User: The target is a cupin domain-containing protein from Pseudomonadota: MRVLIQAVVLMALSTYAYAADTKIERMSHKVMESFSSDKLNWQDEPILPKGAKSVLLIGDPSKPGVFIVRLKFPANYQIPAHTHPYTEVITVLKGKLGNGMGQKLDASKGEILGAGDSFVLPDQHSHYVWTTDEETIV

The starting binder is a nanobody: QVQLVESGGGLVQSGDSLRLSCTASGRDFDDFSMGWYRQAPGKRRELVADIGRYLWTNYADSVKGRFTISRDNTKDTVYLQMNSLKPEDTAVYYCNARDYYTKEDYWGKGTQVTVSS

A model of the two together, with the target as the first chain:
Amino acid sequence: MRVLIQAVVLMALSTYAYAADTKIERMSHKVMESFSSDKLNWQDEPILPKGAKSVLLIGDPSKPGVFIVRLKFPANYQIPAHTHPYTEVITVLKGKLGNGMGQKLDASKGEILGAGDSFVLPDQHSHYVWTTDEETIV
Amino acid sequence: QVQLVESGGGLVQSGDSLRLSCTASGRDFDDFSMGWYRQAPGKRRELVADIGRYLWTNYADSVKGRFTISRDNTKDTVYLQMNSLKPEDTAVYYCNARDYYTKEDYWGKGTQVTVSS
Repeated sequence: MRVLIQAVVLMALSTYAYAADTKIERMSHKVMESFSSDKLNWQDEPILPKGAKSVLLIGDPSKPGVFIVRLKFPANYQIPAHTHPYTEVITVLKGKLGNGMGQKLDASKGEILGAGDSFVLPDQHSHYVWTTDEETIV
Repeated sequence: QVQLVESGGGLVQSGDSLRLSCTASGRDFDDFSMGWYRQAPGKRRELVADIGRYLWTNYADSVKGRFTISRDNTKDTVYLQMNSLKPEDTAVYYCNARDYYTKEDYWGKGTQVTVSS
């Protein structure tokens, strides 16, 4: 069970690594990409418990580099403790997301994050998440 | 349309390690979540571990901490590293690919793993 990437600042990590390799003073691109939240092509996520949806916004998870995935969770949803092999940055866009560290989900020991809140999980660290009474987008 | 070929099974002793491999062909590997299932005689096929395109993983409780699933998309291959094997891990292990869009499952023919005490 995994939460890999939400609407997060992983682009900042890749952008940072990219900038370090190519130097930040390289000319910035003027091309903008934008994503309307009401036009995303949500897909069921078979790896997560039933009900989660995902959409890849940026990047290619099969290659080195940053990728960004948007996740949508129903209310009263839980993802048991899990790990992943890279740094994960999660920002809550709508709703509330519980997050706790450890090997077993215990909602009394985590914290609730609301819209605008973020957390960063280093690779190989076990954590779990849950939602409360509303649909949550991260 | 998708072909899955498992390898790496065999007979080992309790406490040993094995690494299973499954190579996919015929379709874009990134279209699938990949998984390992096992079936012991007289039992239903059960999920052992799976891994999505974003490298999210699930493990059966009985194998957590002992087994590790991974995928190498440059080789179209999913792996199952099985450490600290126990006799109850004895089963035929099947590779699975599940299409993200159609939700169809594809299965390999299986590879036998036997763990003697």

How does it sit on the target?

Model: The predictions find no reliable placement for it. All structures and outcomes here come from computation, not measurement. Numbering runs sequentially along each chain, without an antibody scheme, and each mutant is built from and compared with the reference, the best design so far.

User: Do Y to W at position 54 and W to I at position 56, in CDR2, give better affinity?

Model: No, predicted affinity is poorer. Neither design has a dependable pose, so contacts cannot explain why.

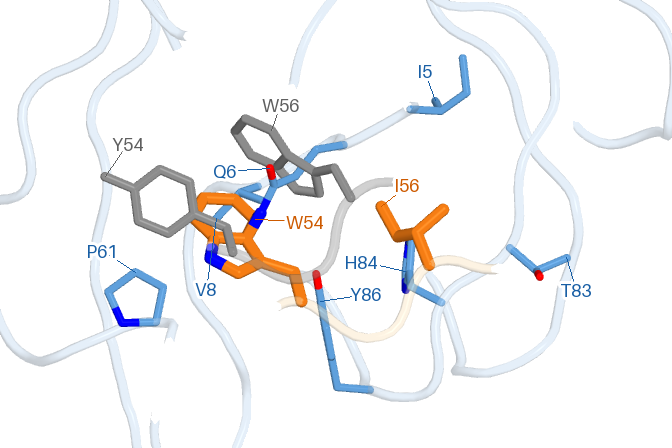
Y to W at 54 and W to I at 56, with old side chains gray, new ones orange, and target residues, including P61, H84 and Y86, blue. In every panel, a dashed line is a polar contact in that particular model; a bond that most other predictions lack is treated as absent in the text.

User: Is binding lost with G to N at position 52, in CDR2?

Model: Yes, predicted binding declines. The placement stays uncertain, leaving no contacts to interpret.

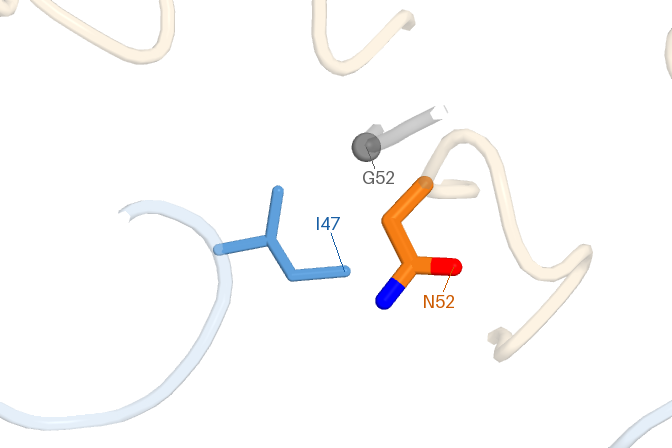
G to N at 52, with target I47.

User: What would you anticipate from Y to F at position 54 plus N to F at position 58, both in CDR2?

Model: A large predicted improvement, making this the reference. The binder now has a definite pose. Its F54 rests against target E45, L56, P61, F67 and V69, with a backbone hydrogen bond to Y86. Its F58 meets target I47, L48, I79, P80 and H82. Both patches are largely nonpolar, which plausibly suits phenyl rings, though neither substitution can be credited alone.

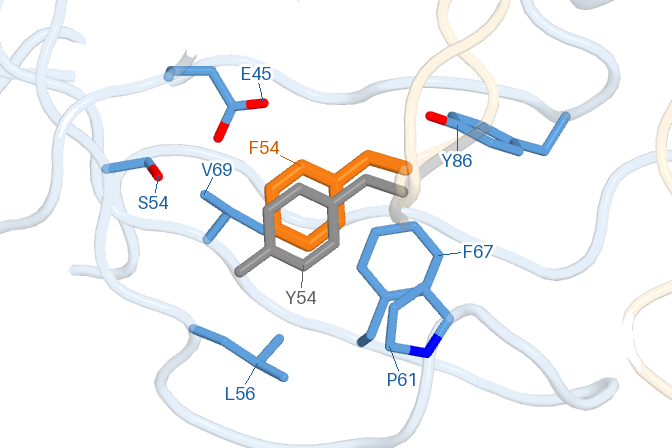
Y to F at 54, with target L56, P61, F67, V69 and Y86.

User: On this reference, does G to N at position 52 make a stronger or weaker binder?

Model: A weaker one, as modelled. Binder N52 presses on target I47, which glycine only grazes, and binder F54 gains target S54. However, binder W56 loses its packing with target E45, I47 and H84, suggesting that the added side chain disturbs its neighbors.

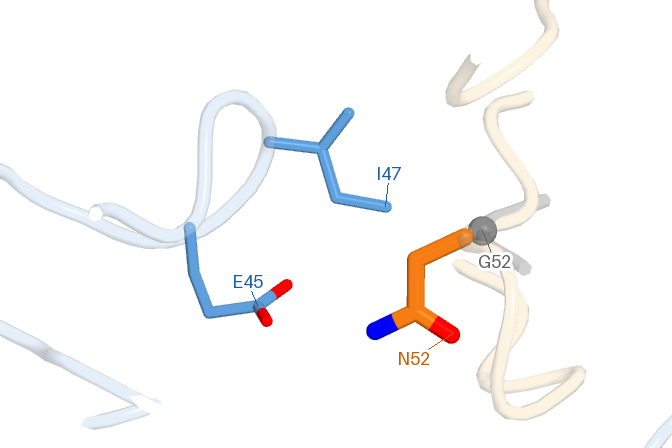
G to N at 52, with target E45 and I47.

User: Should G to I at position 52 with F to L at position 54 bind worse than the reference?

Model: Yes, far worse in prediction, with no reliable pose. Isoleucine may crowd target I47, or leucine may underfill the ring's patch; the effects cannot be separated.

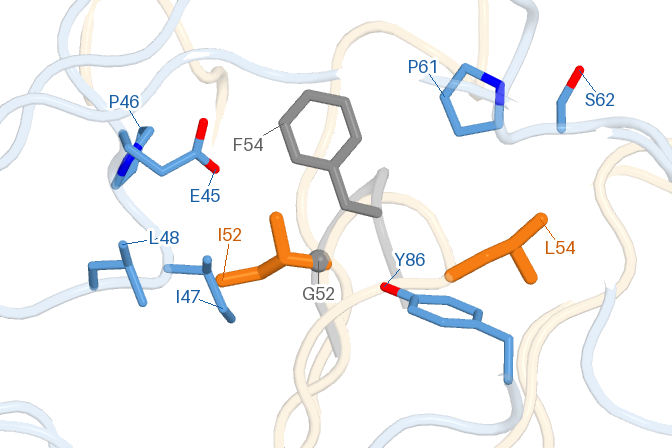
G to I at 52 and F to L at 54, overlaid on the reference pose, with target I47, P61 and Y86.

User: Does affinity improve with S to V at position 33, in CDR1, and F to Q at position 58?

Model: No, computed affinity is far poorer, and the placement becomes uncertain. Binder S33 only brushes target I47, while F58 covers a broad patch. Losing that ring is a plausible cause, though valine may contribute.

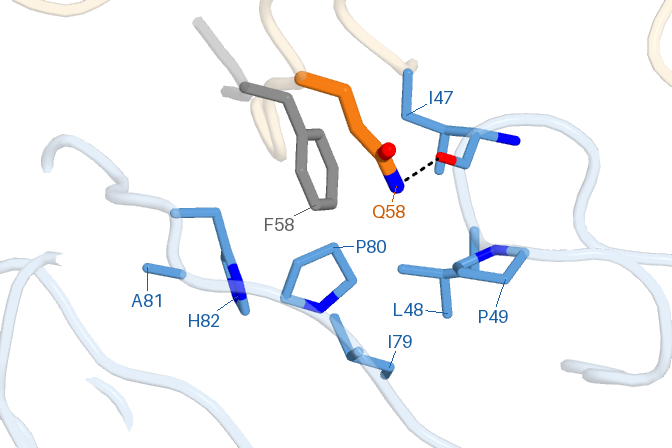
F to Q at 58, with target I47, L48, I79, P80 and H82.

User: Is binding lost with G to V at position 52, F to L at position 54 and, in CDR3, Y to W at position 100?

Model: Yes, predicted binding falls steeply, and no clear pose remains. In the reference, binder Y100 lies against target E45 and P46 and hydrogen-bonds to E45. Tryptophan lacks its hydroxyl, but either CDR2 substitution could also be responsible.

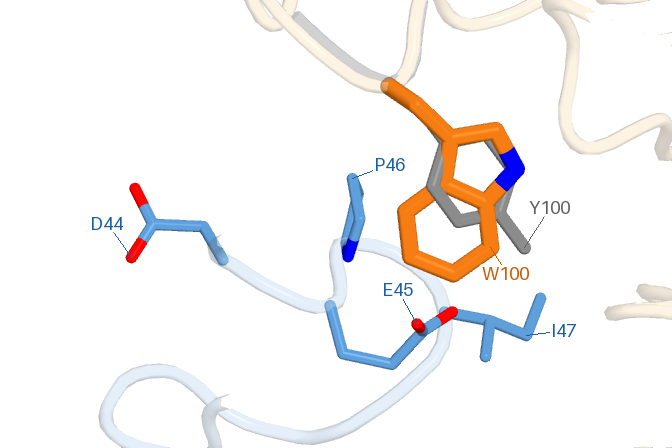
Y to W at 100, overlaid on the reference pose, with target E45 and P46.

User: What do you expect from F to W at position 54 alone?

Model: A decline in predicted binding. Tryptophan keeps the same target partners and adds a hydrogen bond to E45, but binder W56 loses target I47. The larger ring may shift the loop.

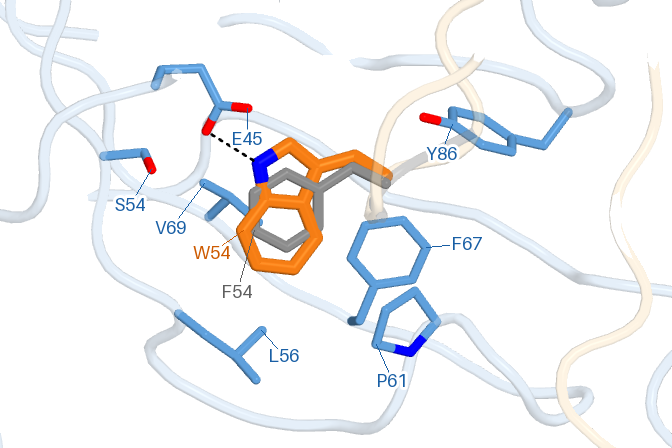
F to W at 54, with target E45, P61, F67 and V69.

User: Is a CDR2 mutant with I to K at position 51 and W to F at position 56 stronger or weaker?

Model: Far weaker in prediction, without a settled pose. Binder W56 contacts target E45, I47, L48, L71, H82 and H84 and hydrogen-bonds to Y86 and E88. Phenylalanine is smaller and has no ring donor. Binder I51 hardly reaches target I47, but a charge there might unsettle the nanobody itself.

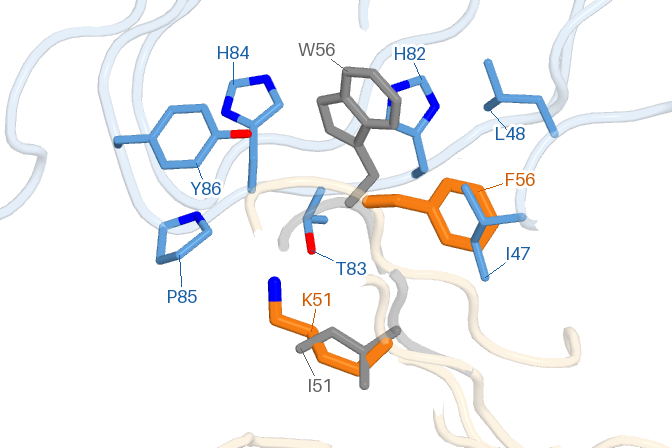
I to K at 51 and W to F at 56, overlaid on the reference pose, with target I47, H82 and Y86.

User: Should L to F at position 55 with T to H at position 57, also in CDR2, bind worse?

Model: Yes, it is predicted to bind far worse, and its placement is unclear. Binder L55 sits against target P85 and Y86, while binder T57 hydrogen-bonds to target T83, including backbone to backbone. One or both rings may fit this close approach poorly.

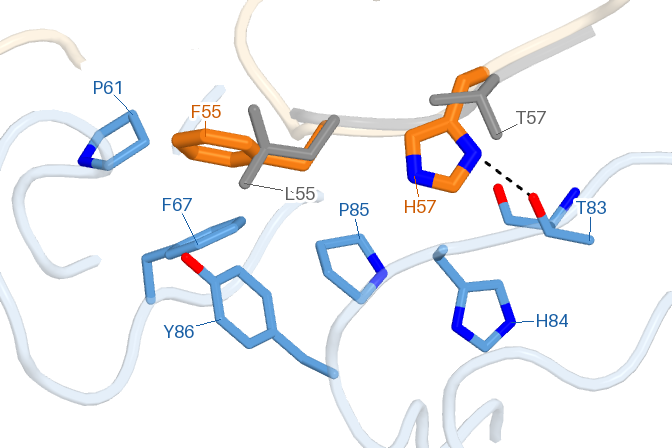
L to F at 55 and T to H at 57, with target T83, P85 and Y86.

User: Does S to K at position 33 give better affinity?

Model: No, predicted affinity is about equal, so the reference stays. Lysine reaches target P46 and I47, where serine only skims I47, but the added contact brings no evident benefit.

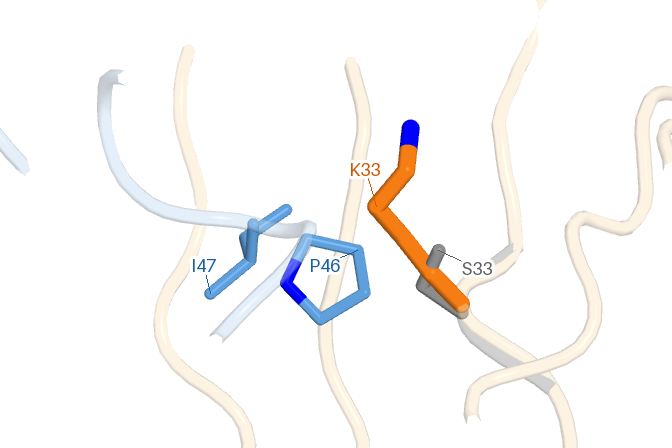
S to K at 33, with the old binder overlaid on the new pose beside target P46 and I47.

User: Is binding lost with T to Q at position 57?

Model: No, predicted binding improves, and this becomes the reference. Binder Q57 keeps the backbone pairing and another hydrogen bond with target T83, trading a further bond to that residue's backbone for packing against it. A longer, flexible polar side chain may fit this surface better.

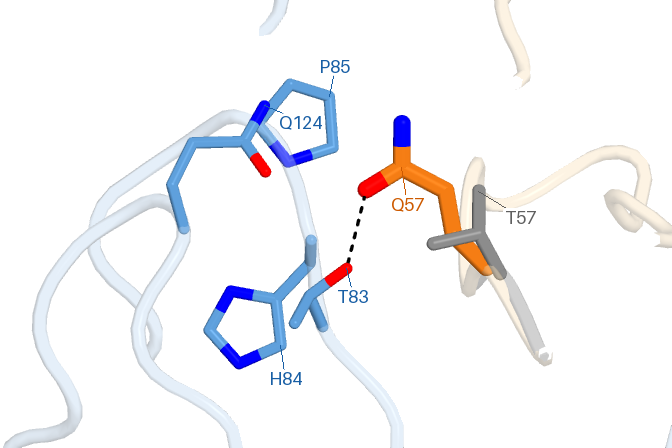
T to Q at 57, with target T83, H84, P85 and Q124.

User: What would you anticipate from D to L at position 30 and S to A at position 33, in CDR1, plus G to N at position 52?

Model: An improvement in predicted binding, so all three carry forward. Binder D30 sits near the like-charged target D60, whereas L30 lies against target R26, P61 and S62. Binder A33, like serine, scarcely meets target P46 and I47. Binder N52 contacts target I47 and hydrogen-bonds to E45.

Elsewhere, binder D31 gains a salt bridge to target K23, binder R27 approaches that same positive charge, and binder R53 gains target I24. Binder F54 and W56 lose some packing. Relieving repulsion at 30 is a plausible explanation, since N52 alone hurts earlier designs, but that substitution is not isolated.

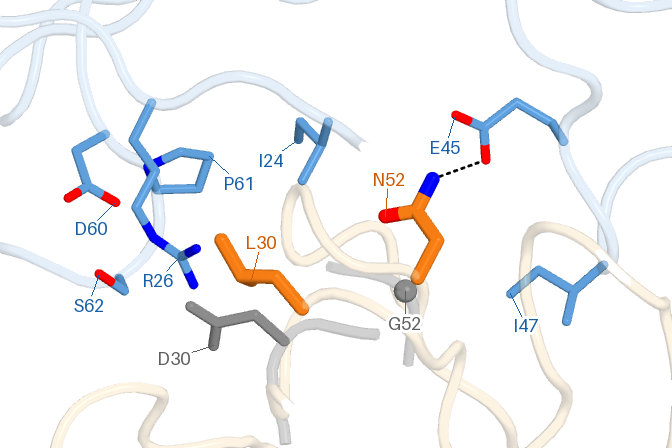
D to L at 30 and G to N at 52, with target R26, E45, I47, D60 and P61.

User: Does R to V at position 53, in CDR2, make a stronger or weaker binder?

Model: A weaker one, by prediction. Arginine lies along target I24 and hydrogen-bonds to Q43; valine, probably too short, only grazes target P61. Binder N73 also loses its hydrogen bond to the P61 backbone.

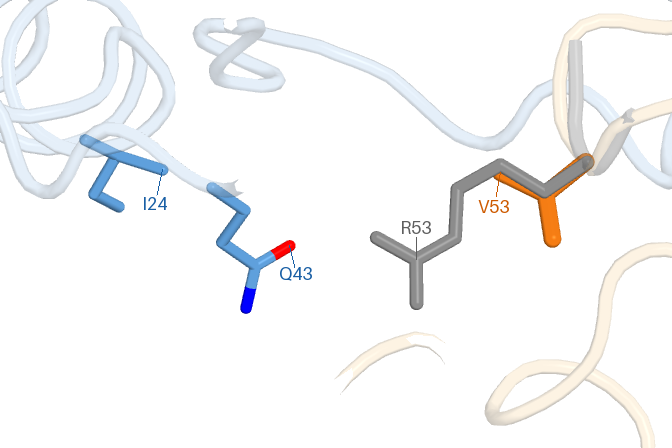
R to V at 53, with target I24 and Q43.

User: Should D to Q at position 31, F to N at position 54 and F to W at position 58 together bind worse?

Model: Yes, far worse as computed, with no trustworthy pose. The binder gives up the CDR1 charge paired with target K23, puts an amide at one nonpolar patch and enlarges the ring at the other. Any of these could contribute.

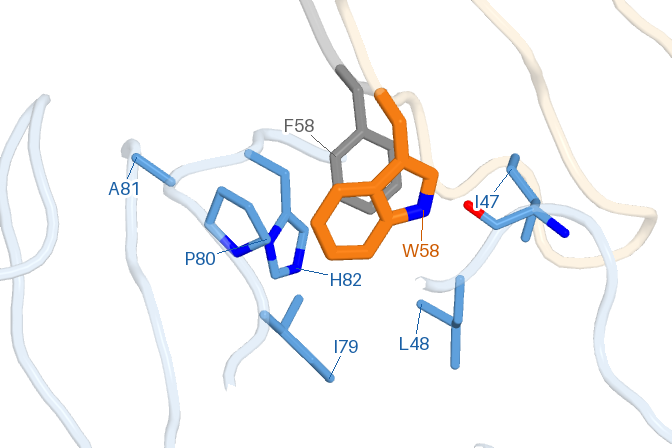
F to W at 58, with target I47, L48, I79 and H82.

User: Does F to H at position 58 alone give better affinity?

Model: No, predicted affinity is far poorer. Histidine keeps target I47 and H82 but loses L48, I79 and P80, and binder K103 loses target P46. A smaller, more polar ring apparently covers this patch inadequately.

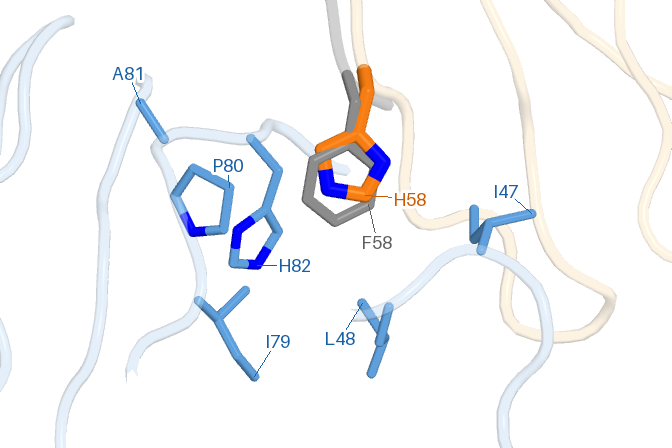
F to H at 58, with target I47, L48, I79, P80 and H82.

User: Is binding lost with D to E at position 28, in CDR1?

Model: No, predicted binding is preserved, and the reference stands. Binder D28 forms a salt bridge with target R26, whereas E28 has no lasting contact. Binder D31 also loses its bridge to target K23. In possible compensation, binder R27 no longer sits near K23, and binder Y101 gains a hydrogen bond and packing with target Q43.

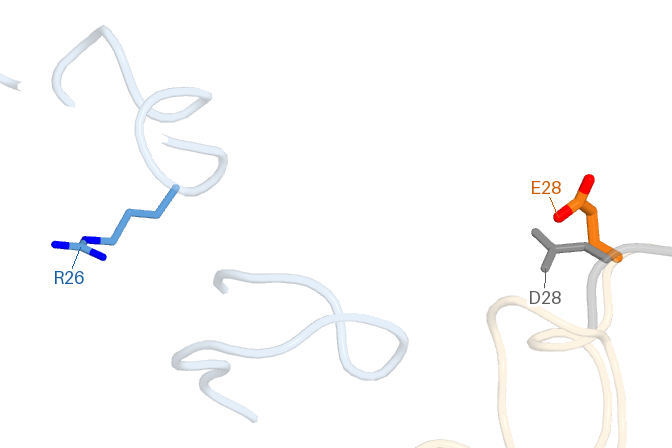
D to E at 28, with target R26.

User: Which design is best overall?

Model: The one carrying D to L at position 30, S to A at 33, G to N at 52, Y to F at 54, T to Q at 57 and N to F at 58. It has a confident modelled interface and far better predicted binding than the start.

Its sequence is: QVQLVESGGGLVQSGDSLRLSCTASGRDFLDFAMGWYRQAPGKRRELVADINRFLWQFYADSVKGRFTISRDNTKDTVYLQMNSLKPEDTAVYYCNARDYYTKEDYWGKGTQVTVSS

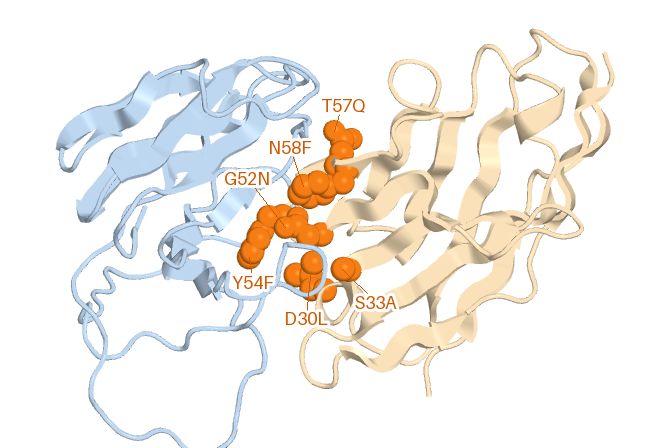
The final complex, with the target pale blue, the binder pale orange and side chains differing from the start as orange spheres.

User: What does this target want from a binder?

Model: The predictions favor an interface centered on CDR2. Phenylalanine suits binder position 54, against target I24, P61, F67 and V69, and position 58, against target I47, L48, I79, P80 and H82. Between them, binder L55 covers target P85 and Y86, binder W56 adds broad packing and a hydrogen bond to Y86, and binder Q57 pairs with target T83.

Around that core, they favor a long polar side chain, arginine, at binder position 53. The best design also sets nonpolar L30 against target R26 and P61, and hydrogen-bonds to target E45 through N52 and Y100, though their separate benefits are unestablished. Binder positions 28 and 33 tolerate some change.

The predictions argue against histidine at 58, tryptophan at 54, valine at 53 and asparagine introduced alone at 52. Combinations that remove the ring at 54 or 58, or replace W56, also fare poorly.